# A helical minibinder against a YCII-related domain

A tryptophan on a β-strand is the landmark of this site on the YCII-related domain-containing protein. Nearby strands offer aliphatic side chains, while a loop presents a tyrosine and an aspartate.

Target sequence: MTVFAVEYVYDAESAEVRDANRPAHRAWLASLAEQGTLLASGPYTDGAGALLLLEAADEAELNATLKEDPFAAVRGIAGIRTSEWNPSSECSPPTPRSSMTGRVPGPTIHPFQPKEST

Starting minibinder, 81 residues: HAAEEAADAGYPPRERRLRRERYSLLRMLGTLREMAKELRALIAEAGGERLARLRYAHRMVMNMHRMFSRRLRELEALIAQ

Structure prediction before any mutation:
Amino acid sequence: MTVFAVEYVYDAESAEVRDANRPAHRAWLASLAEQGTLLASGPYTDGAGALLLLEAADEAELNATLKEDPFAAVRGIAGIRTSEWNPSSECSPPTPRSSMTGRVPGPTIHPFQPKEST
Amino acid sequence: HAAEEAADAGYPPRERRLRRERYSLLRMLGTLREMAKELRALIAEAGGERLARLRYAHRMVMNMHRMFSRRLRELEALIAQ
């Protein structure tokens, strides 16, 4: 199992569809947490995105999991960026591996708010 | 896209990429700090297998914070050149 840092990028145009689907999105996050797949998640303060920490066997399994996000079904996510972390190397940080992200240059961004399960 | 490109127009292309990455790292580090705070609060009330899972999650959050902090310092040095 590998831990992935997953960054969601949001644009302003999809804010309403995210709001409408946030209960389903939160339920999906809660189910992943119950399974032990989701370690933590939280939105950026400026509403420009979110950070999710997920366990998966590999990037293919991670992508399959992310495709089930209700936000993905309504095109509520403008881009996704992933970085891999190997927990069995606790004394040495792993080398992050870039994955394909959405090609949406520079949405409005600022850090923030834990507890939002976005 | 167009808004971010306008904000970056005053810098060479390589420096624009570094500054975008720096901004992304700052957002992630802030969120990781809040995650760690939230996990510590949950750990204080947990027991059993839940406690073990929460401690693991907190360790991963702190390790990621450390890794991204190191990258941020590297980026700031590159931008300062």

Every structure and every change in binding described here comes from computation, not measurement.

The binder's helix 2 lies across target Tyr44 and Leu51, and helix 3 covers target Val3, Leu39 and Trp85. Each trial modifies the baseline, the best design so far, and only improvements are carried forward.

## The two contact helices

R27E+M60R is predicted to be strongly affinity-reducing. In the baseline, binder Arg27 rests on target Tyr44, and Met60 on target Val3 and Leu39; the variant has no reliable pose. An acid near target Asp46 and a charge on nonpolar surface are both plausible causes.

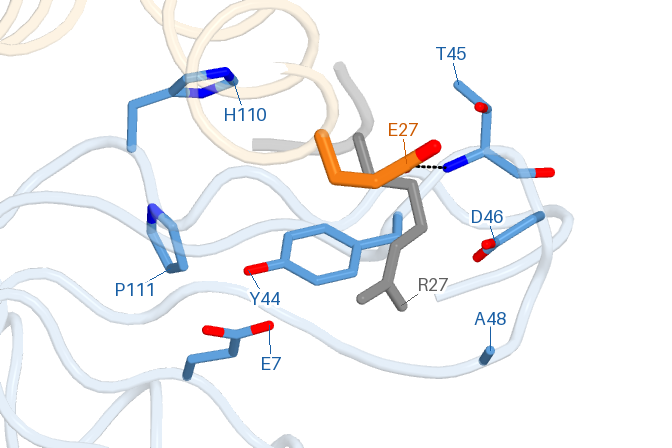
R27E near target Tyr44 and Asp46, with the old side chain gray, the new one orange and target residues blue. In every panel, a dashed line is a polar contact in that particular model; some don't hold up in repeat predictions, and the text doesn't count them.

Consider E49A+M60A, which is predicted to help binding and becomes the baseline. Binder position 49 has no lasting contact either way, while Ala60 keeps target Val3 and releases Leu39. The binder shifts, and its Arg27 gains target Ala48 and a salt bridge with Asp46. A smaller residue at 60 may permit this seating, though neither substitution is tested alone.

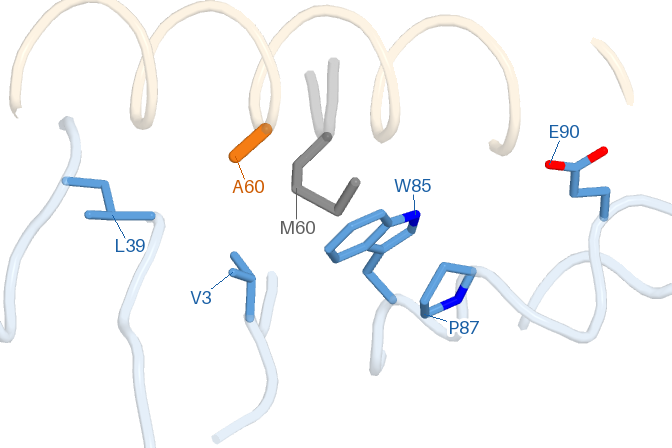
M60A near target Val3, Leu39 and Trp85.

For L32H+V61M, predicted affinity is sharply down. Binder Leu32 originally meets target Leu51 and Leu53, and Val61 shares the latter. The variant cannot be placed with confidence; polarity at 32 or added length at 61 may disrupt this hydrophobic patch.

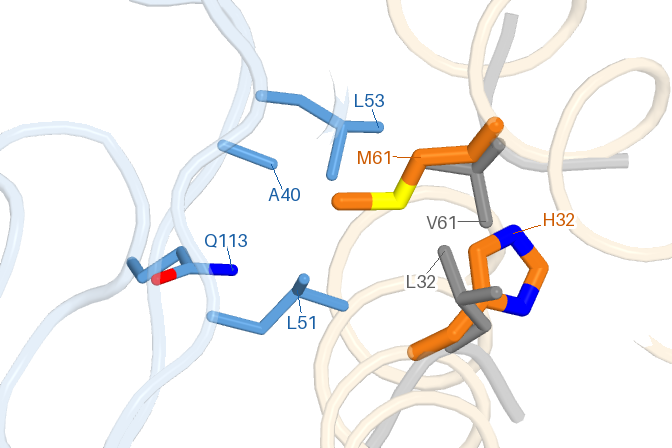
L32H+V61M laid onto the earlier pose, near target Leu51 and Leu53.

N63Q is classed as affinity-reducing in the prediction. Both amides lie against target Trp85, but contacts disappear between binder Leu32, Met64 and Phe68 and target Leu53, Phe4 and Ser83, respectively. The extra methylene may loosen the surrounding fit.

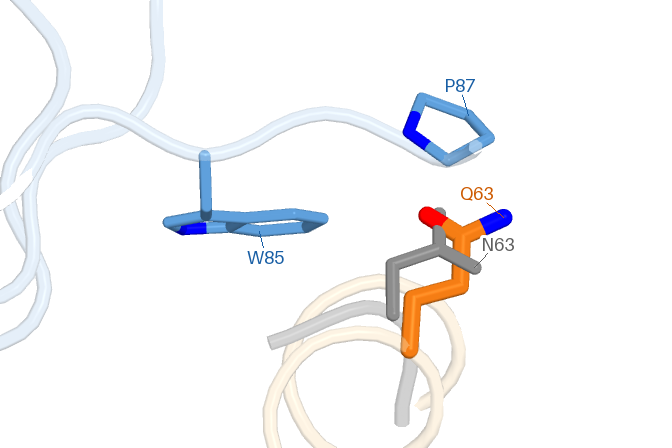
N63Q near target Trp85 and Pro87.

## The amino terminus and the flanks

Take H1N, which leaves predicted binding about the same. Binder His1 has no stable partner, and Asn1 only grazes target Ala48. A new contact between binder Glu38 and target Phe112 brings no evident benefit.

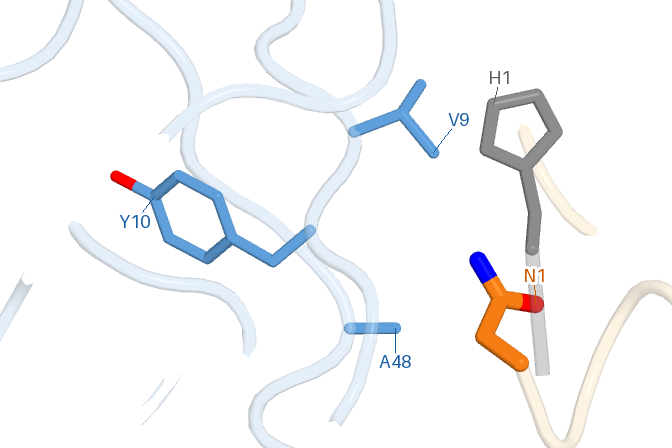
H1N near target Ala48, with the old binder laid onto the new pose.

With F68Y, computed affinity goes down. Binder Phe68 sits against target Ala5 and Ser83, which tyrosine merely brushes, and contacts with target Ala48, Leu53 and Phe4 are lost elsewhere. The added hydroxyl may be hard to accommodate against the strands.

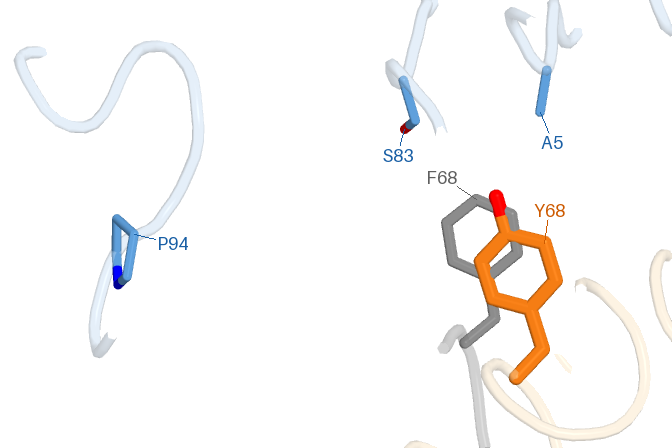
F68Y near target Ala5 and Ser83.

E38N+R70Y is modelled as affinity-neutral. As the pose shifts, binder position 38 trades a glancing contact with target Glu116 for one with Phe112. Tyr70 gives up arginine's hydrogen bond to the target Glu90 backbone and its contact with Pro93, suggesting that these contribute little.

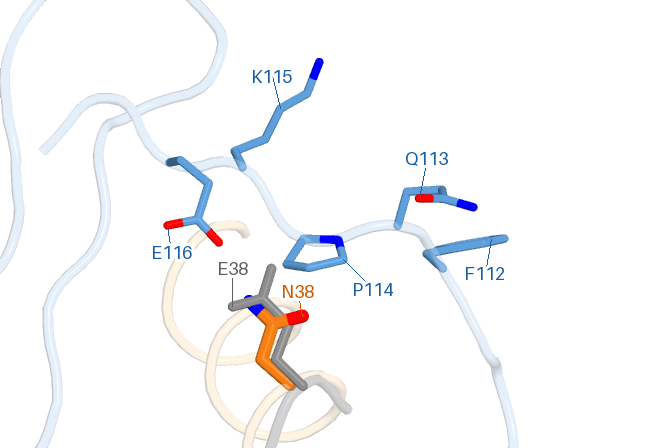
E38N near target Phe112 and Glu116.

Turn to T31I+R70M, which is expected to hurt binding badly. Binder Thr31 nestles against target Gly42, Tyr44 and Leu51 in the baseline, but the variant yields no trustworthy pose. Since the previous trial tolerates losing Arg70's contacts, crowding by the larger, nonpolar isoleucine is the likelier cause, though it is not isolated.

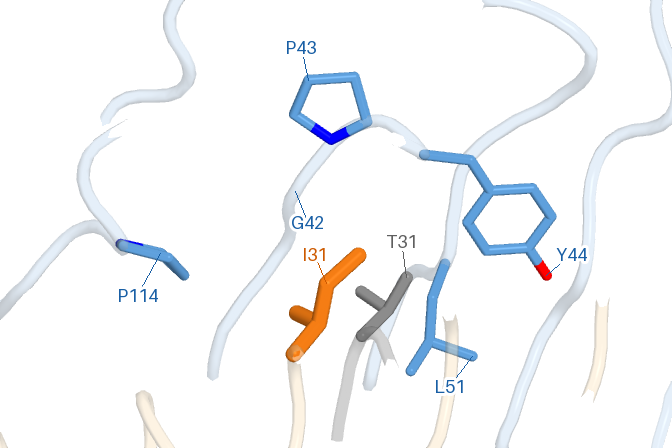
T31I near target Gly42, Tyr44 and Leu51.

## The strand surface and its rim

For A60L, predicted affinity falls steeply. Leucine keeps target Val3 and reaches Trp85, but the binder moves. Hydrogen bonds form elsewhere, while binder Met28 and Leu32 leave target Leu51 and Leu53, respectively, and binder Tyr56 loses its hydrogen bond to target Glu55. Bulk at 60 appears to lever the helices out of a better position.

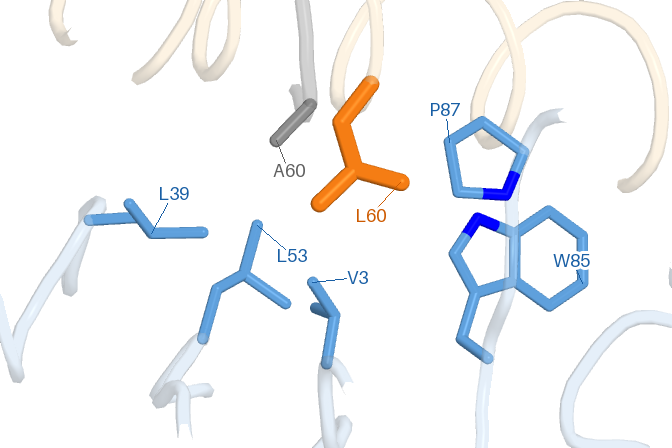
A60L near target Val3 and Trp85.

H1T is computed to be affinity-enhancing and joins the baseline. Where histidine has no steady contact, threonine skims target Ala48, and the shifted pose brings binder Glu4 near the like-charged target Asp46. These contacts do not explain the gain.

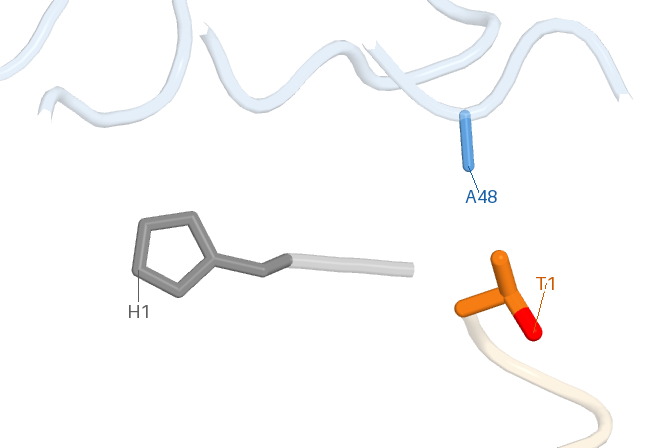
H1T near target Ala48, with the old binder laid onto the new pose.

Consider L54V, which makes little difference to predicted binding. The pose shifts and the shorter side chain loses leucine's contact with target Pro111, which therefore seems dispensable.

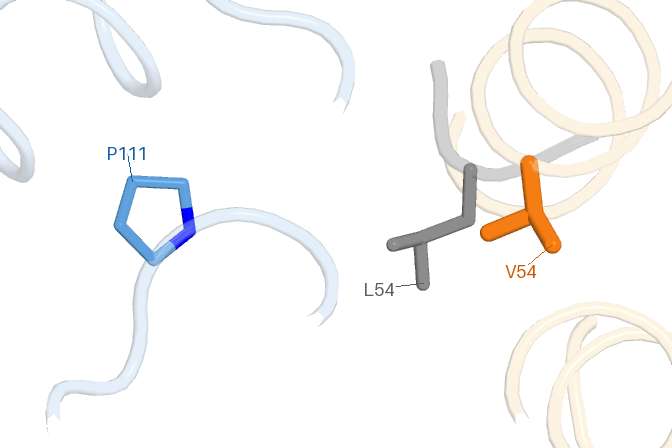
L54V near target Pro111.

With M28V+Y56R, modelled affinity is far lower. In the baseline, binder Met28 covers target Leu51, while Tyr56 rests on target Leu39 and hydrogen-bonds to Glu55. No dependable pose emerges afterward. Valine may lack the reach, or arginine may replace the aromatic ring poorly.

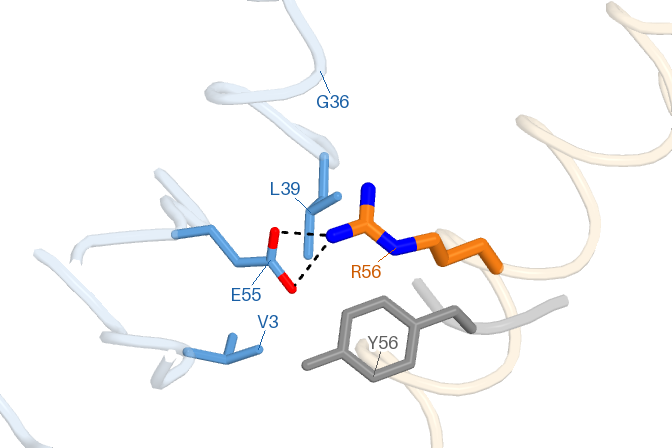
Y56R near target Leu39 and Glu55.

## The target loops and the start of helix 3

M35F is predicted to be affinity-enhancing and is carried forward. Phenylalanine retains methionine's contacts with target Ala40, Ser41, Leu51 and Leu53, adding Gly42 and Ile109. In the shifted pose, binder Thr31 leaves Gly42 and the binder's own Leu39 reaches target Ile109. A broad ring probably covers this surface more fully than a flexible chain.

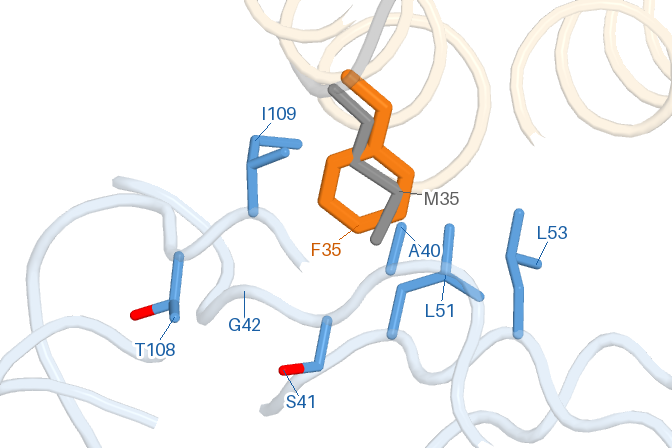
M35F near target Ala40, Gly42, Leu51 and Ile109.

Take R27H+N63W, which is expected to weaken binding greatly. Binder His27 keeps target Tyr44 but loses Ala48, and a hydrogen bond replaces the salt bridge to Asp46. Binder Trp63 still meets target Trp85, yet the pose moves and contacts with target Leu53 and Phe4 lapse, as with N63Q. Lost charge and added bulk could both contribute.

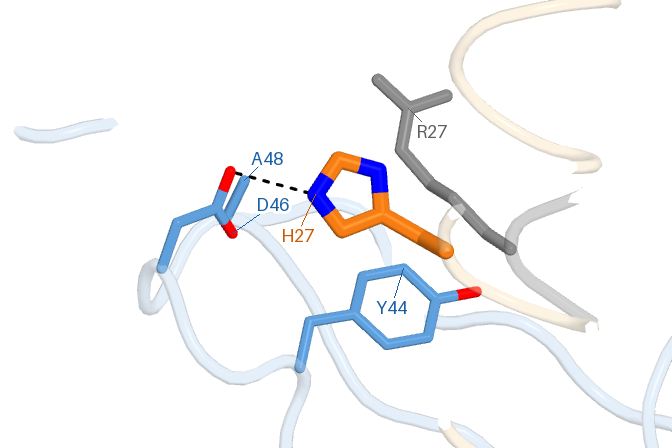
R27H near target Tyr44, Asp46 and Ala48.

For R50M+A57L, computed affinity is down. Binder position 50, previously unengaged, reaches target Pro107, and position 57 stays on target Leu39. However, the pose shifts, parting binder Tyr56 from that leucine and Phe35 from target Gly42. The larger Leu57 may displace its neighbour, though the pairing leaves this uncertain.

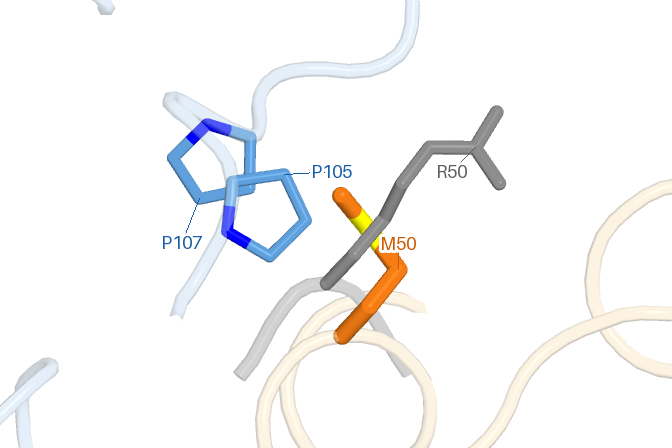
R50M near target Pro105 and Pro107, with the old binder laid onto the new pose.

R53L is modelled as strongly affinity-reducing. Neither side chain holds a steady target contact, although the binder shifts and its Tyr56 leaves target Leu39. The contacts do not account for so large a loss; longer-range attraction to target Glu55 may matter.

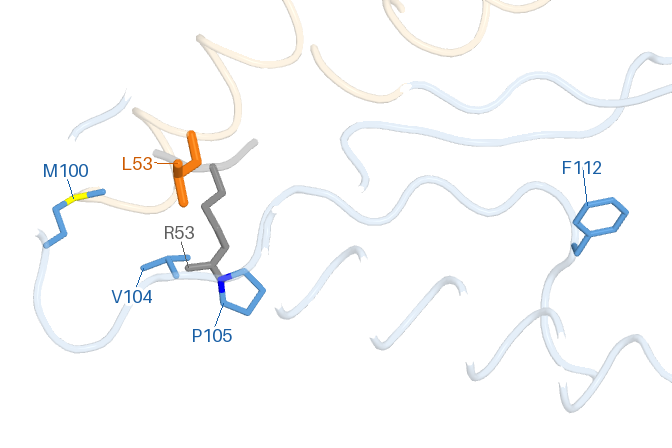
R53L near target Val104, Pro105 and Phe112.

## Around target Trp85 and Asp46

Turn to M64F, which is predicted to help binding and becomes the baseline. The ring keeps methionine's contacts with target Val3, Phe4, Ala5, Leu53 and Trp85, and extends to Ser83 and Glu84. As the pose adjusts, binder Arg59 and Ala60 reach target Trp85 and Tyr56 reaches target Pro87, although Leu32 leaves target Leu53. Phenylalanine seems to fill the space over the strands better.

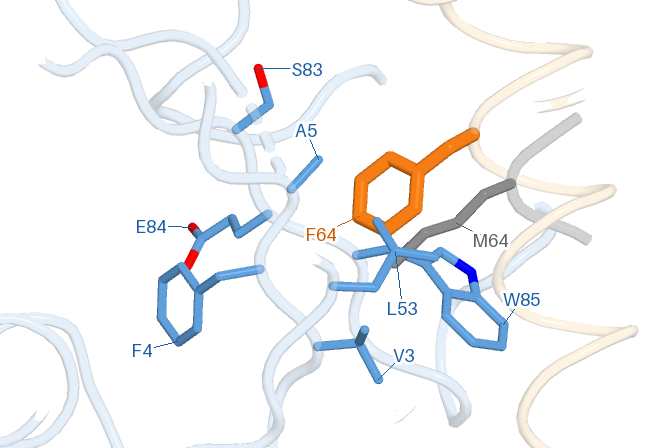
M64F near target Val3, Ala5, Ser83 and Trp85.

With R27Y, predicted affinity drops sharply. Tyrosine still lies against target Tyr44 and Asp46 in a shifted pose, but lacks arginine's salt bridge and its contact with target Ala48. This suggests a need for positive charge and reach, consistent with the paired trials containing Glu27 and His27.

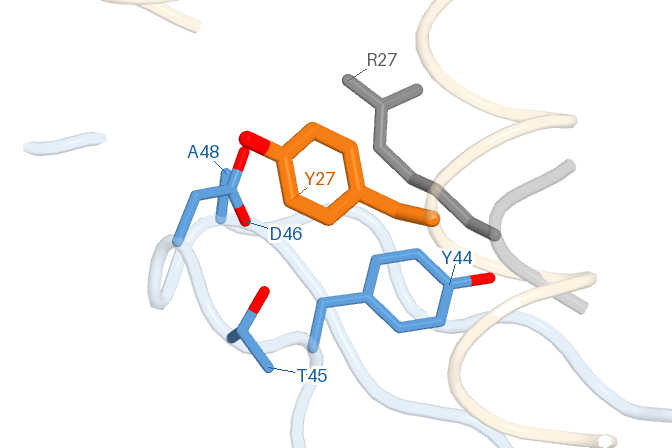
R27Y near target Tyr44, Asp46 and Ala48.

## The assembled interface

The best design carries H1T+M35F+E49A+M60A+M64F. It is predicted to bind far better than the start, with a confidently modelled interface.

Final sequence: TAAEEAADAGYPPRERRLRRERYSLLRMLGTLREFAKELRALIAEAGGARLARLRYAHRAVMNFHRMFSRRLRELEALIAQ

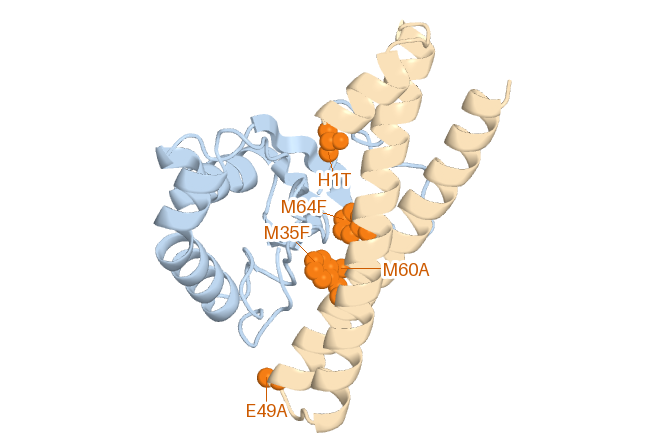
The final complex, with the target pale blue, the binder pale orange and side chains that differ from the start as orange spheres.

The predictions favor a hydrophobic centre with phenylalanine at binder positions 35, 64 and 68, spanning the target from Gly42 and Leu51 to Trp85. Binder Met28, Thr31 and Leu32 surround target Leu51, although the case for keeping them rests on paired substitutions. Beside target Trp85, compact residues fare best: alanine at 60 and asparagine at 63.

Around this centre, the predictions favor binder Arg27 for its salt bridge to target Asp46, along with Tyr56 and Arg53, which in the final model engage target Glu55 through a hydrogen bond and a salt bridge, respectively. They argue against removing either arginine, adding a hydroxyl at 68, or enlarging 60 or 63, even when the larger residue gains a local contact.